# Nanobody mutants against a SnoaL-like domain-containing protein

The target is a SnoaL-like domain-containing protein from Paracoccaceae, possibly one domain of a longer chain.

Target sequence: MRLLNKDEIVKLANSYAKAWTAHDGAAVAGHFADHGTAEVNGAEPVKGHAAIAELTTALFEMFADLHMMCDDIRISGHNAVVTWTFYGHHADNAKFAKISGWEEWTLTDDLKIARSRRWYDPEDLIEQCGEAAAQMN

Starting nanobody (VHH), numbered sequentially along the chain: QVQLQESGGGLVQPGGSLRLSCIASGRLSGVSRLGWFRQVPGKERTFVSGIKIEGTTAYYVNSVKGRFTISRDRAKNTVYLQMNSLKPEDTAVYYCAAMIELYLADYWGQGTQVTVSS

Computed backbone of the complex, before any changes:
Amino acid sequence: MRLLNKDEIVKLANSYAKAWTAHDGAAVAGHFADHGTAEVNGAEPVKGHAAIAELTTALFEMFADLHMMCDDIRISGHNAVVTWTFYGHHADNAKFAKISGWEEWTLTDDLKIARSRRWYDPEDLIEQCGEAAAQMN
Amino acid sequence: QVQLQESGGGLVQPGGSLRLSCIASGRLSGVSRLGWFRQVPGKERTFVSGIKIEGTTAYYVNSVKGRFTISRDRAKNTVYLQMNSLKPEDTAVYYCAAMIELYLADYWGQGTQVTVSS
Repeated sequence: MRLLNKDEIVKLANSYAKAWTAHDGAAVAGHFADHGTAEVNGAEPVKGHAAIAELTTALFEMFADLHMMCDDIRISGHNAVVTWTFYGHHADNAKFAKISGWEEWTLTDDLKIARSRRWYDPEDLIEQCGEAAAQMN
Repeated sequence: QVQLQESGGGLVQPGGSLRLSCIASGRLSGVSRLGWFRQVPGKERTFVSGIKIEGTTAYYVNSVKGRFTISRDRAKNTVYLQMNSLKPEDTAVYYCAAMIELYLADYWGQGTQVTVSS
């Protein structure tokens, strides 16, 4: 396995957050390996770029001005944990939400995400956005 | 440090149009987005539309998509909200806002009344 440079992994995290904030589901998915998987809060993982882009696009449809900010990253070998803050206004009721969580990555030698596991507290989102948040994931 | 002044509100019939303007003055460094919020008496201000300072990316809540267009004239430090196909439920005070840390307005204008009534 190639030894991954920490600066390159930080750059990947910043690029990933920019793709989310650009509302570009294909660009988000492009950070994943071809058969990469994405999982949210322990739900059944989705696999491949098309499924990941679809999952990502559903969030863009829920939040009119979604922004993802990378708060910190911890790196060990081919593993990373990115803490993030996700915020925006719900597209239907215009309520503001600010949710912090994290994403666990297993990386390939060519700096693609082979596996992503995202975690956040869905009750926090429901308290901020009400009924509309019940349809997220 | 950032001052915002709205204009262009008024009384209009349903189906009509208005264009709101917001002139920004002062130090804009650190501002990431400009936007419009609206408030009906007795209720909180709600997001309507936003535009990034960098580029042309614009955002809209679903109730105004296809009817409202946000735009910006960088030379004049002015943001616009073109409001077409106005409905009575669009009646509100419209506020221009500047956001430094994204999504939470740090600076507000004084507001301009829009009334849609037959």

All structures and binding effects described here are computed predictions, not experimental measurements.

## Mutant 1: Y59L

The predicted effect of Y59L on binding, judged against the starting design as the first reference, is a large reduction. Y59 lies in the binder's CDR2 and rests against the target loop residues H23, A64 and D65. With leucine in its place, the nanobody cannot be positioned reliably, so no new contacts can be assigned. Leucine is hydrophobic but shorter than tyrosine and not flat, and it may be unable to cover the same surface. The mutation is not kept.

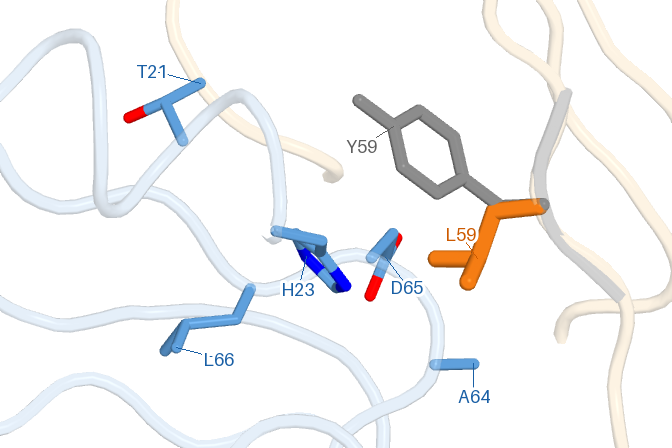
Y59L is laid onto the earlier design's pose near target T21, H23, A64, D65 and L66, with the old side chain gray, the new one orange and target residues blue. Throughout, dashed lines are the polar contacts of just the one model drawn; some don't hold up in repeat predictions, and the text doesn't count them.

## Mutant 2: Y103R

With Y103R, affinity for the target will probably stay about the same. In the reference, Y103 of CDR3 hydrogen-bonds to the backbone of target D65 and H67 and to the H67 side chain, and lies against D65, H67, Y87, G88 and F96. The arginine makes no consistent contact with the target. The contacts do not explain why so large an apparent loss costs so little. Y103 is retained.

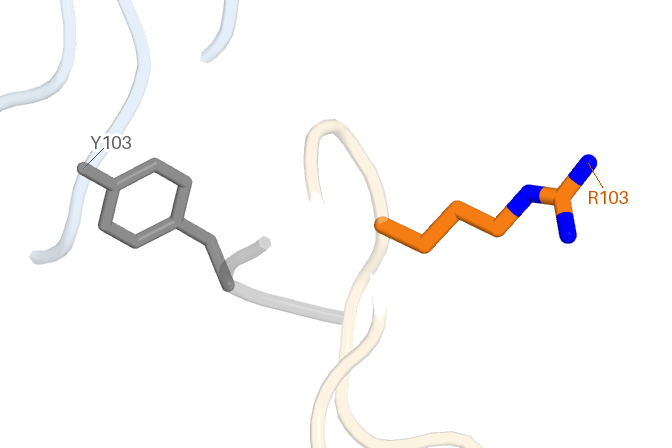
Y103R is shown with the old binder laid onto the new pose, where no target residue is close enough to be drawn.

## Mutant 3: L102G

Predicted binding affinity following L102G turns out higher. The CDR3 leucine sits against H67 and Y87, both on target strands. Glycine gives up that side-chain packing, and its backbone instead forms hydrogen bonds with target Y87 and K98. Nearby in the binder, E101 gains a hydrogen bond to target H67 and contact with M69, and L104 reaches target H89, while Y103 no longer lies against H67 or Y87.

Glycine is small and can adopt backbone angles unavailable to other residues, which plausibly lets CDR3 settle closer to the strands. L102G is carried forward, and this mutant becomes the reference.

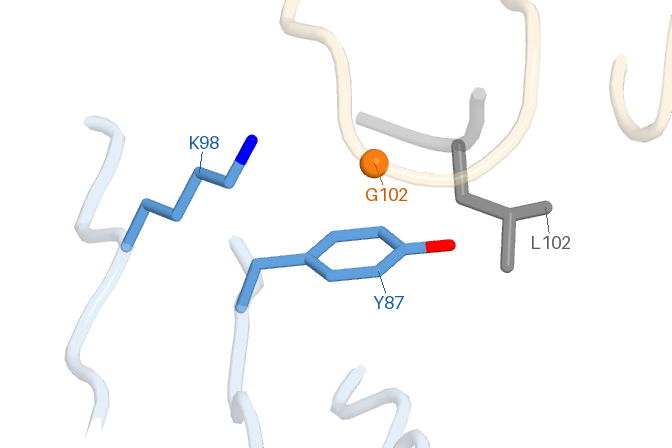
L102G is shown beside target Y87 and K98, with the old binder laid onto the new pose.

## Mutant 4: Y59L

When Y59L is modeled in the L102G background, the complex with the target is strongly destabilized. Binder Y59 still meets target H23, A64 and D65 in the reference, and the leucine mutant again has no dependable binding mode. The rearranged CDR3 apparently cannot make up for the loss of the CDR2 tyrosine. The reference is unchanged.

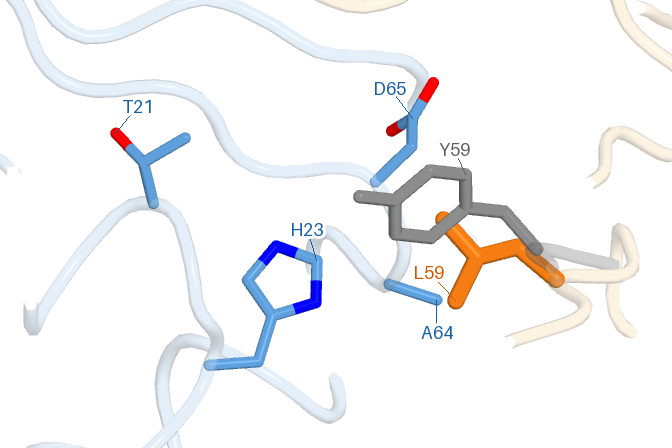
The Y59L site is shown with target T21, H23, A64 and D65.

## Mutant 5: Y59V

Judged against the reference, the computed effect of Y59V on binding is a large reduction. The tyrosine's contacts with target H23, A64 and D65 give way to a complex too uncertain to interpret. Valine is shorter still than leucine and branches close to the backbone, so it probably falls well short of the target loops. Y59 stays.

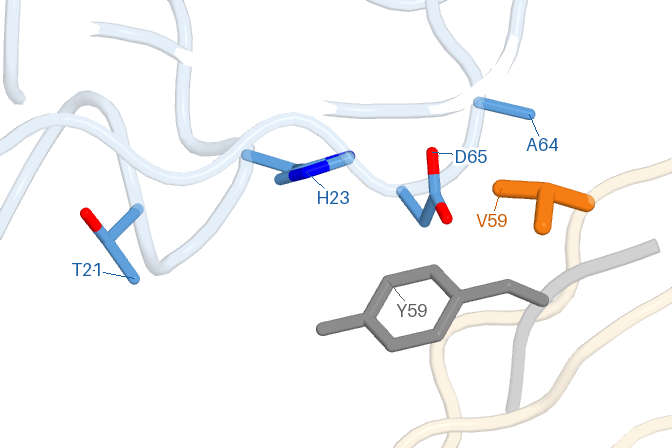
The Y59V site is shown with target T21, H23, A64 and D65.

## Mutant 6: E101S

In the event of E101S, affinity for the target will probably decrease sharply. In the reference, this CDR3 glutamate hydrogen-bonds to target H67 and lies along H67, M69 and Y87. No trustworthy placement emerges for the serine mutant. Serine can also form hydrogen bonds, but it has neither the reach nor the charge of glutamate, and either difference could matter at this strand surface. The mutation is discarded.

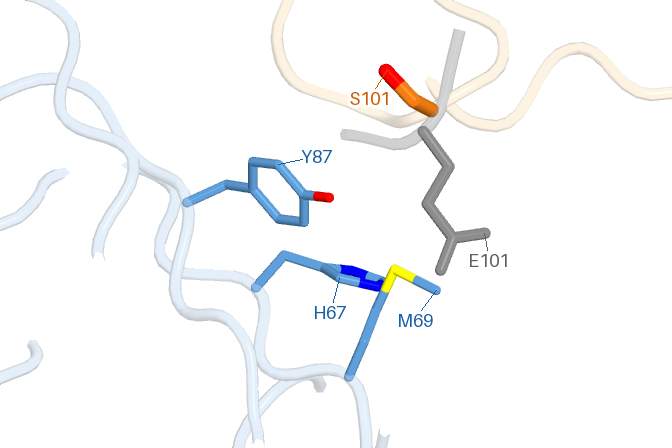
The E101S site is shown with target H67, M69 and Y87.

## Mutant 7: L104E

Modeled affinity following L104E turns out much higher. The CDR3 leucine contacts the target strand residues H89 and F96. Glutamate preserves both contacts and adds a hydrogen bond to H89. Its methylene groups can lie against an aromatic ring while its carboxylate pairs with the histidine, which may be why it suits this partly polar patch.

The rest of the interface also shifts. Binder F37 now meets target H89, K52 meets T21, and Y59 extends to H67. The salt bridge from binder R33 to target D65 is lost, as are the contact of V61 with target A94 and the hydrogen bond from E101 to target H67. The gain may therefore reflect a general reseating as well as the new bond. L102G+L104E becomes the reference.

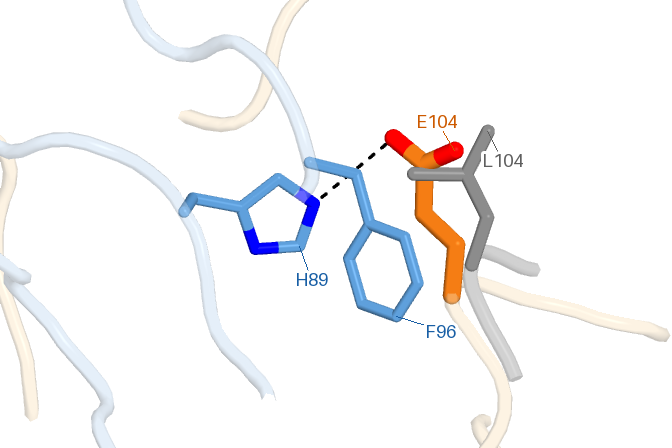
The L104E site is shown with target H89 and F96.

## Mutant 8: Y59L

When Y59L is modeled on L102G+L104E, the complex is severely destabilized. In this reference, binder Y59 hydrogen-bonds to the backbone of target T21 and touches H23, A64, D65 and H67. Leucine has no side-chain group capable of such a bond, and the mutant's position on the target is once more unresolved. The same result in each background suggests that the need for tyrosine does not depend on the CDR3 mutations. Y59 is retained.

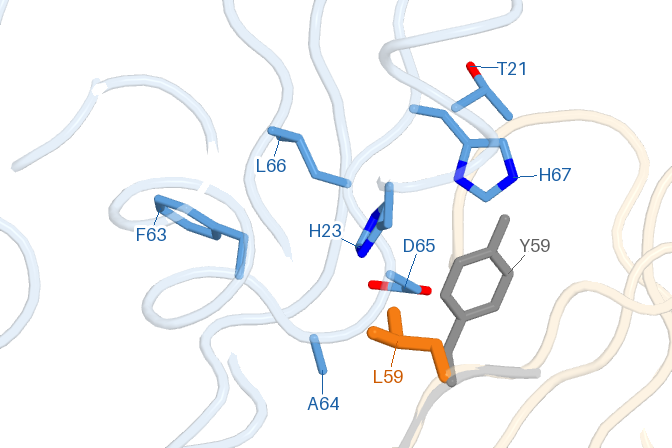
Y59L is laid onto the earlier design's pose among target T21, H23, F63, A64, D65, L66 and H67.

## Mutant 9: S32D

The predicted effect of S32D on binding, relative to the reference, is essentially neutral. S32 in CDR1 only grazes target Y87. Aspartate forms a hydrogen bond with that tyrosine, and the neighboring binder residue R33 regains its salt bridge to target D65. One possible reason these additions bring no clear benefit is that polar groups at the rim of an interface give up similarly good interactions with water. The mutation is not carried forward.

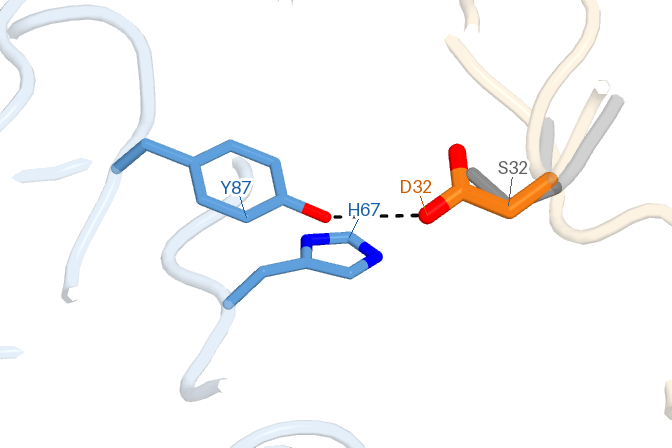
The S32D site is shown with target H67 and Y87.

## Mutant 10: Y59N

With Y59N, affinity for the target will probably fall steeply. The tyrosine's bond to the target T21 backbone and its contacts with H23, A64, D65 and H67 disappear, and asparagine establishes no lasting contact of its own. Binder F37 also loses target H89, and K52 loses T21, so the disturbance extends beyond the mutated site. A short polar side chain seems no better a substitute than a short hydrophobic one. The reference stands.

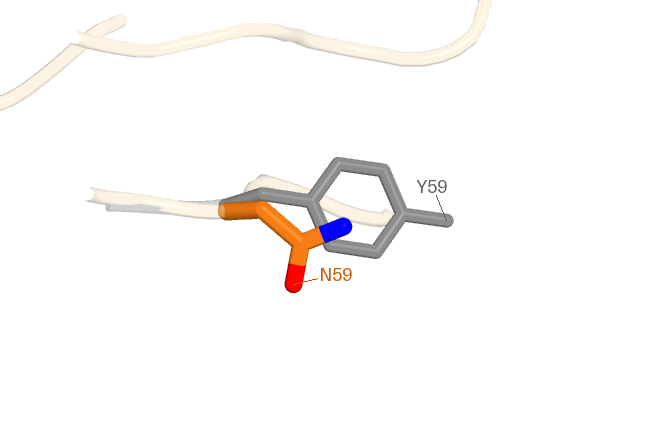
Y59N is shown with the old binder laid onto the new pose, with no target residue near enough to be drawn.

## Mutant 11: K52L

Computed affinity following K52L turns out higher. Both the original CDR2 lysine and the leucine rest against T21, on a target helix. The new interaction appears nearby, where binder T57 forms a hydrogen bond to the backbone of target A22. Leucine may cover the threonine without the cost of partly burying a charge, allowing CDR2 to sit more snugly against the helix. K52L+L102G+L104E becomes the reference.

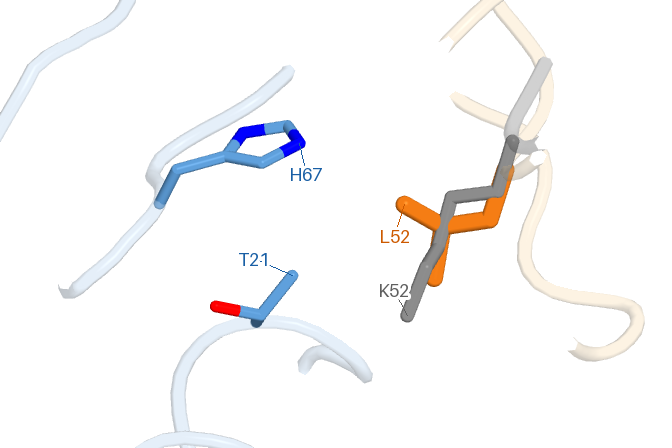
The K52L site is shown with target T21 and H67.

## Mutant 12: E101W

When E101W is modeled, the complex with the target is greatly destabilized. Binder E101 now contacts only target M69, whereas tryptophan touches both M69 and H67, so the contacts alone do not account for the decline. The rigid indole may fit poorly beside the strands, or the lost negative charge may matter, as it might for serine. E101 is kept.

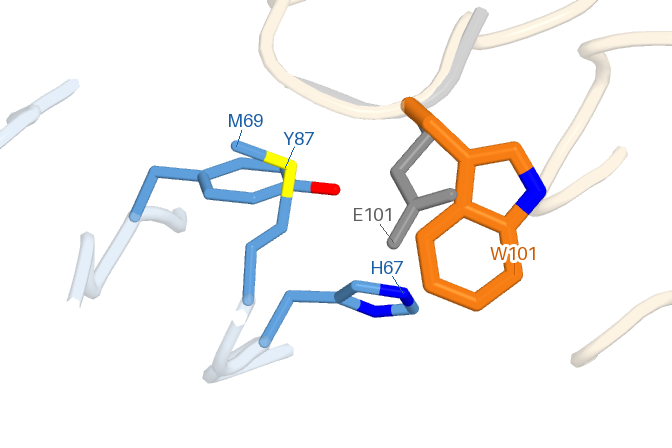
The E101W site is shown with target H67, M69 and Y87.

## Mutant 13: E101Y

Against the reference, the expected effect of E101Y on binding is a reduction. The binder glutamate lies against target M69, while the tyrosine only brushes M69 and Y87. Serine, tryptophan and tyrosine differ widely in size, yet all are uncharged and all fare worse. This suggests a preference for glutamate's charge or its long, flexible shape, although these mutants cannot separate the two. The mutation is dropped.

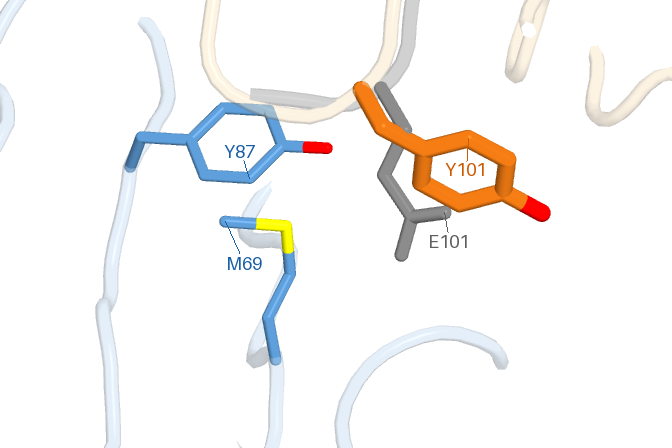
The E101Y site is shown with target M69 and Y87.

## Mutant 14: E104V

In the event of E104V, affinity for the target will probably decrease. Valine at this CDR3 position still touches target F96 but loses both the hydrogen bond and the packing that glutamate makes with H89. Together with the earlier comparison against leucine, this implies that hydrophobic contact is only part of what the site favors, and that a polar group reaching H89 adds to it. E104 remains.

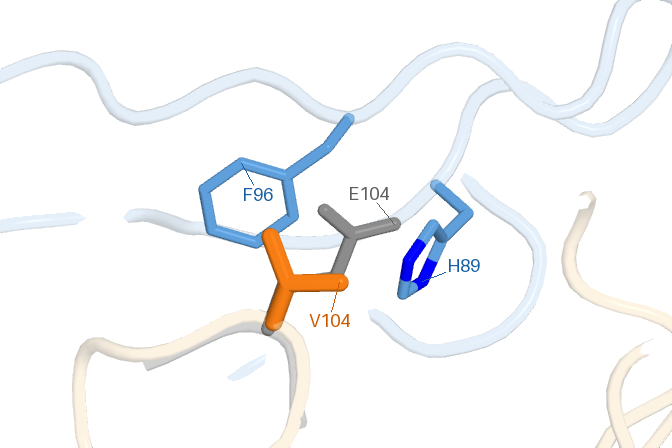
The E104V site is shown with target H89 and F96.

## Mutant 15: Y59E

Predicted affinity following Y59E turns out lower. The glutamate keeps contact with target A64 and D65 but loses H23, H67 and the hydrogen bond to the T21 backbone. It also brings a negative charge close to D65. Binder R33 moves from target H67 to D65 and hydrogen-bonds to the backbone of D65 and L66, which may explain why the decline is milder than for the earlier replacements of Y59. The reference does not change.

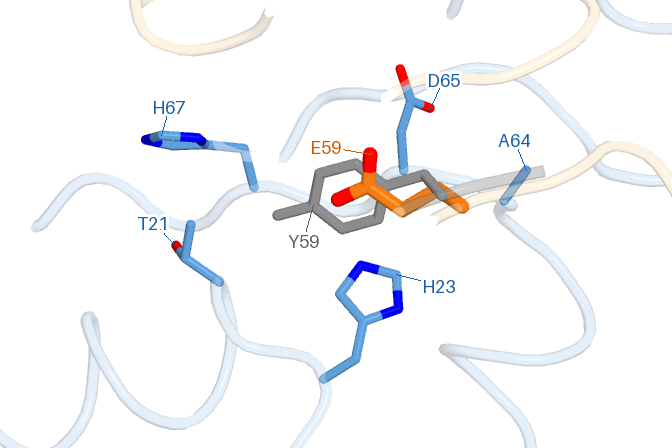
The Y59E site is shown with target T21, H23, A64, D65 and H67.

## Mutant 16: Y59M

When Y59M is modeled, the complex is strongly destabilized. Methionine is long enough to touch target H23, A64 and D65, but it lacks the tyrosine's contact with H67 and its bond to the T21 backbone. Binder R33 gains a hydrogen bond to target H67, while E104 loses its bond to H89. Preserving the loop contacts is apparently insufficient. Every replacement tested here removes both the ring and the hydroxyl, so their separate contributions remain unknown. Y59 is retained.

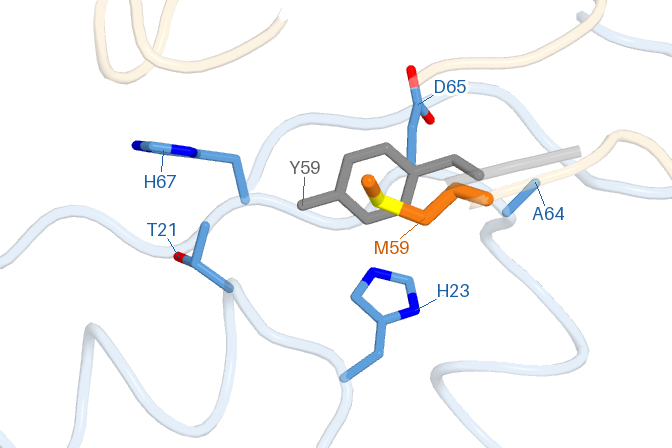
The Y59M site is shown with target T21, H23, A64, D65 and H67.

## The resulting design and the target's preferences

The best design overall is K52L+L102G+L104E. It is predicted to bind far better than the starting nanobody, and its interface is modeled with confidence.

Final sequence: QVQLQESGGGLVQPGGSLRLSCIASGRLSGVSRLGWFRQVPGKERTFVSGILIEGTTAYYVNSVKGRFTISRDRAKNTVYLQMNSLKPEDTAVYYCAAMIEGYEADYWGQGTQVTVSS

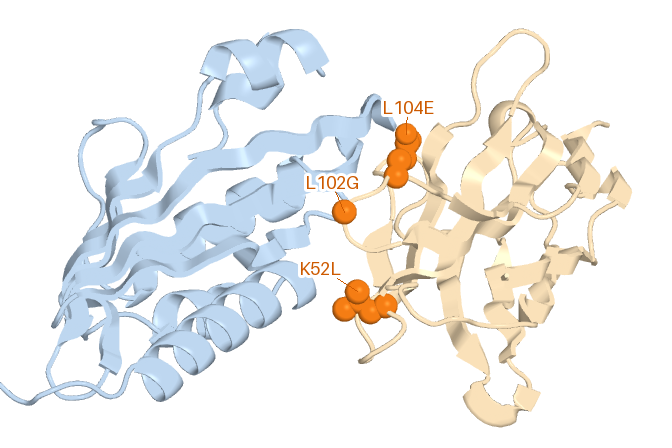
The whole final complex is shown with the target pale blue, the binder pale orange and the side chains that differ from the start as orange spheres.

In CDR2, the predictions favor tyrosine at position 59, where it spans target H23, A64, D65 and H67 and bonds to the T21 backbone. Beside target T21, they prefer leucine to lysine at position 52, with binder T57 bonding to the A22 backbone. Along the target strands, they favor a CDR3 with glutamate at 101 against M69, glycine at 102 for backbone bonds to Y87 and K98, and glutamate at 104 to engage H89 while resting on F96.

Other binder residues complete the interface but are untested by mutation. R33 lies against target H67 and Y87. In the framework, F37 and F47 meet target H89, F47 also meets D65, and N62 hydrogen-bonds to A91 and D92.

The predictions argue against aliphatic or smaller polar replacements for Y59, serine or large aromatics at 101, leucine at 102, and leucine or valine at 104. Arginine at 103 and aspartate at 32 offer no clear advantage. Overall, the models favor an aromatic anchor on the target's loops, an uncharged contact at its helix, and a flexible, acidic CDR3 along its strands.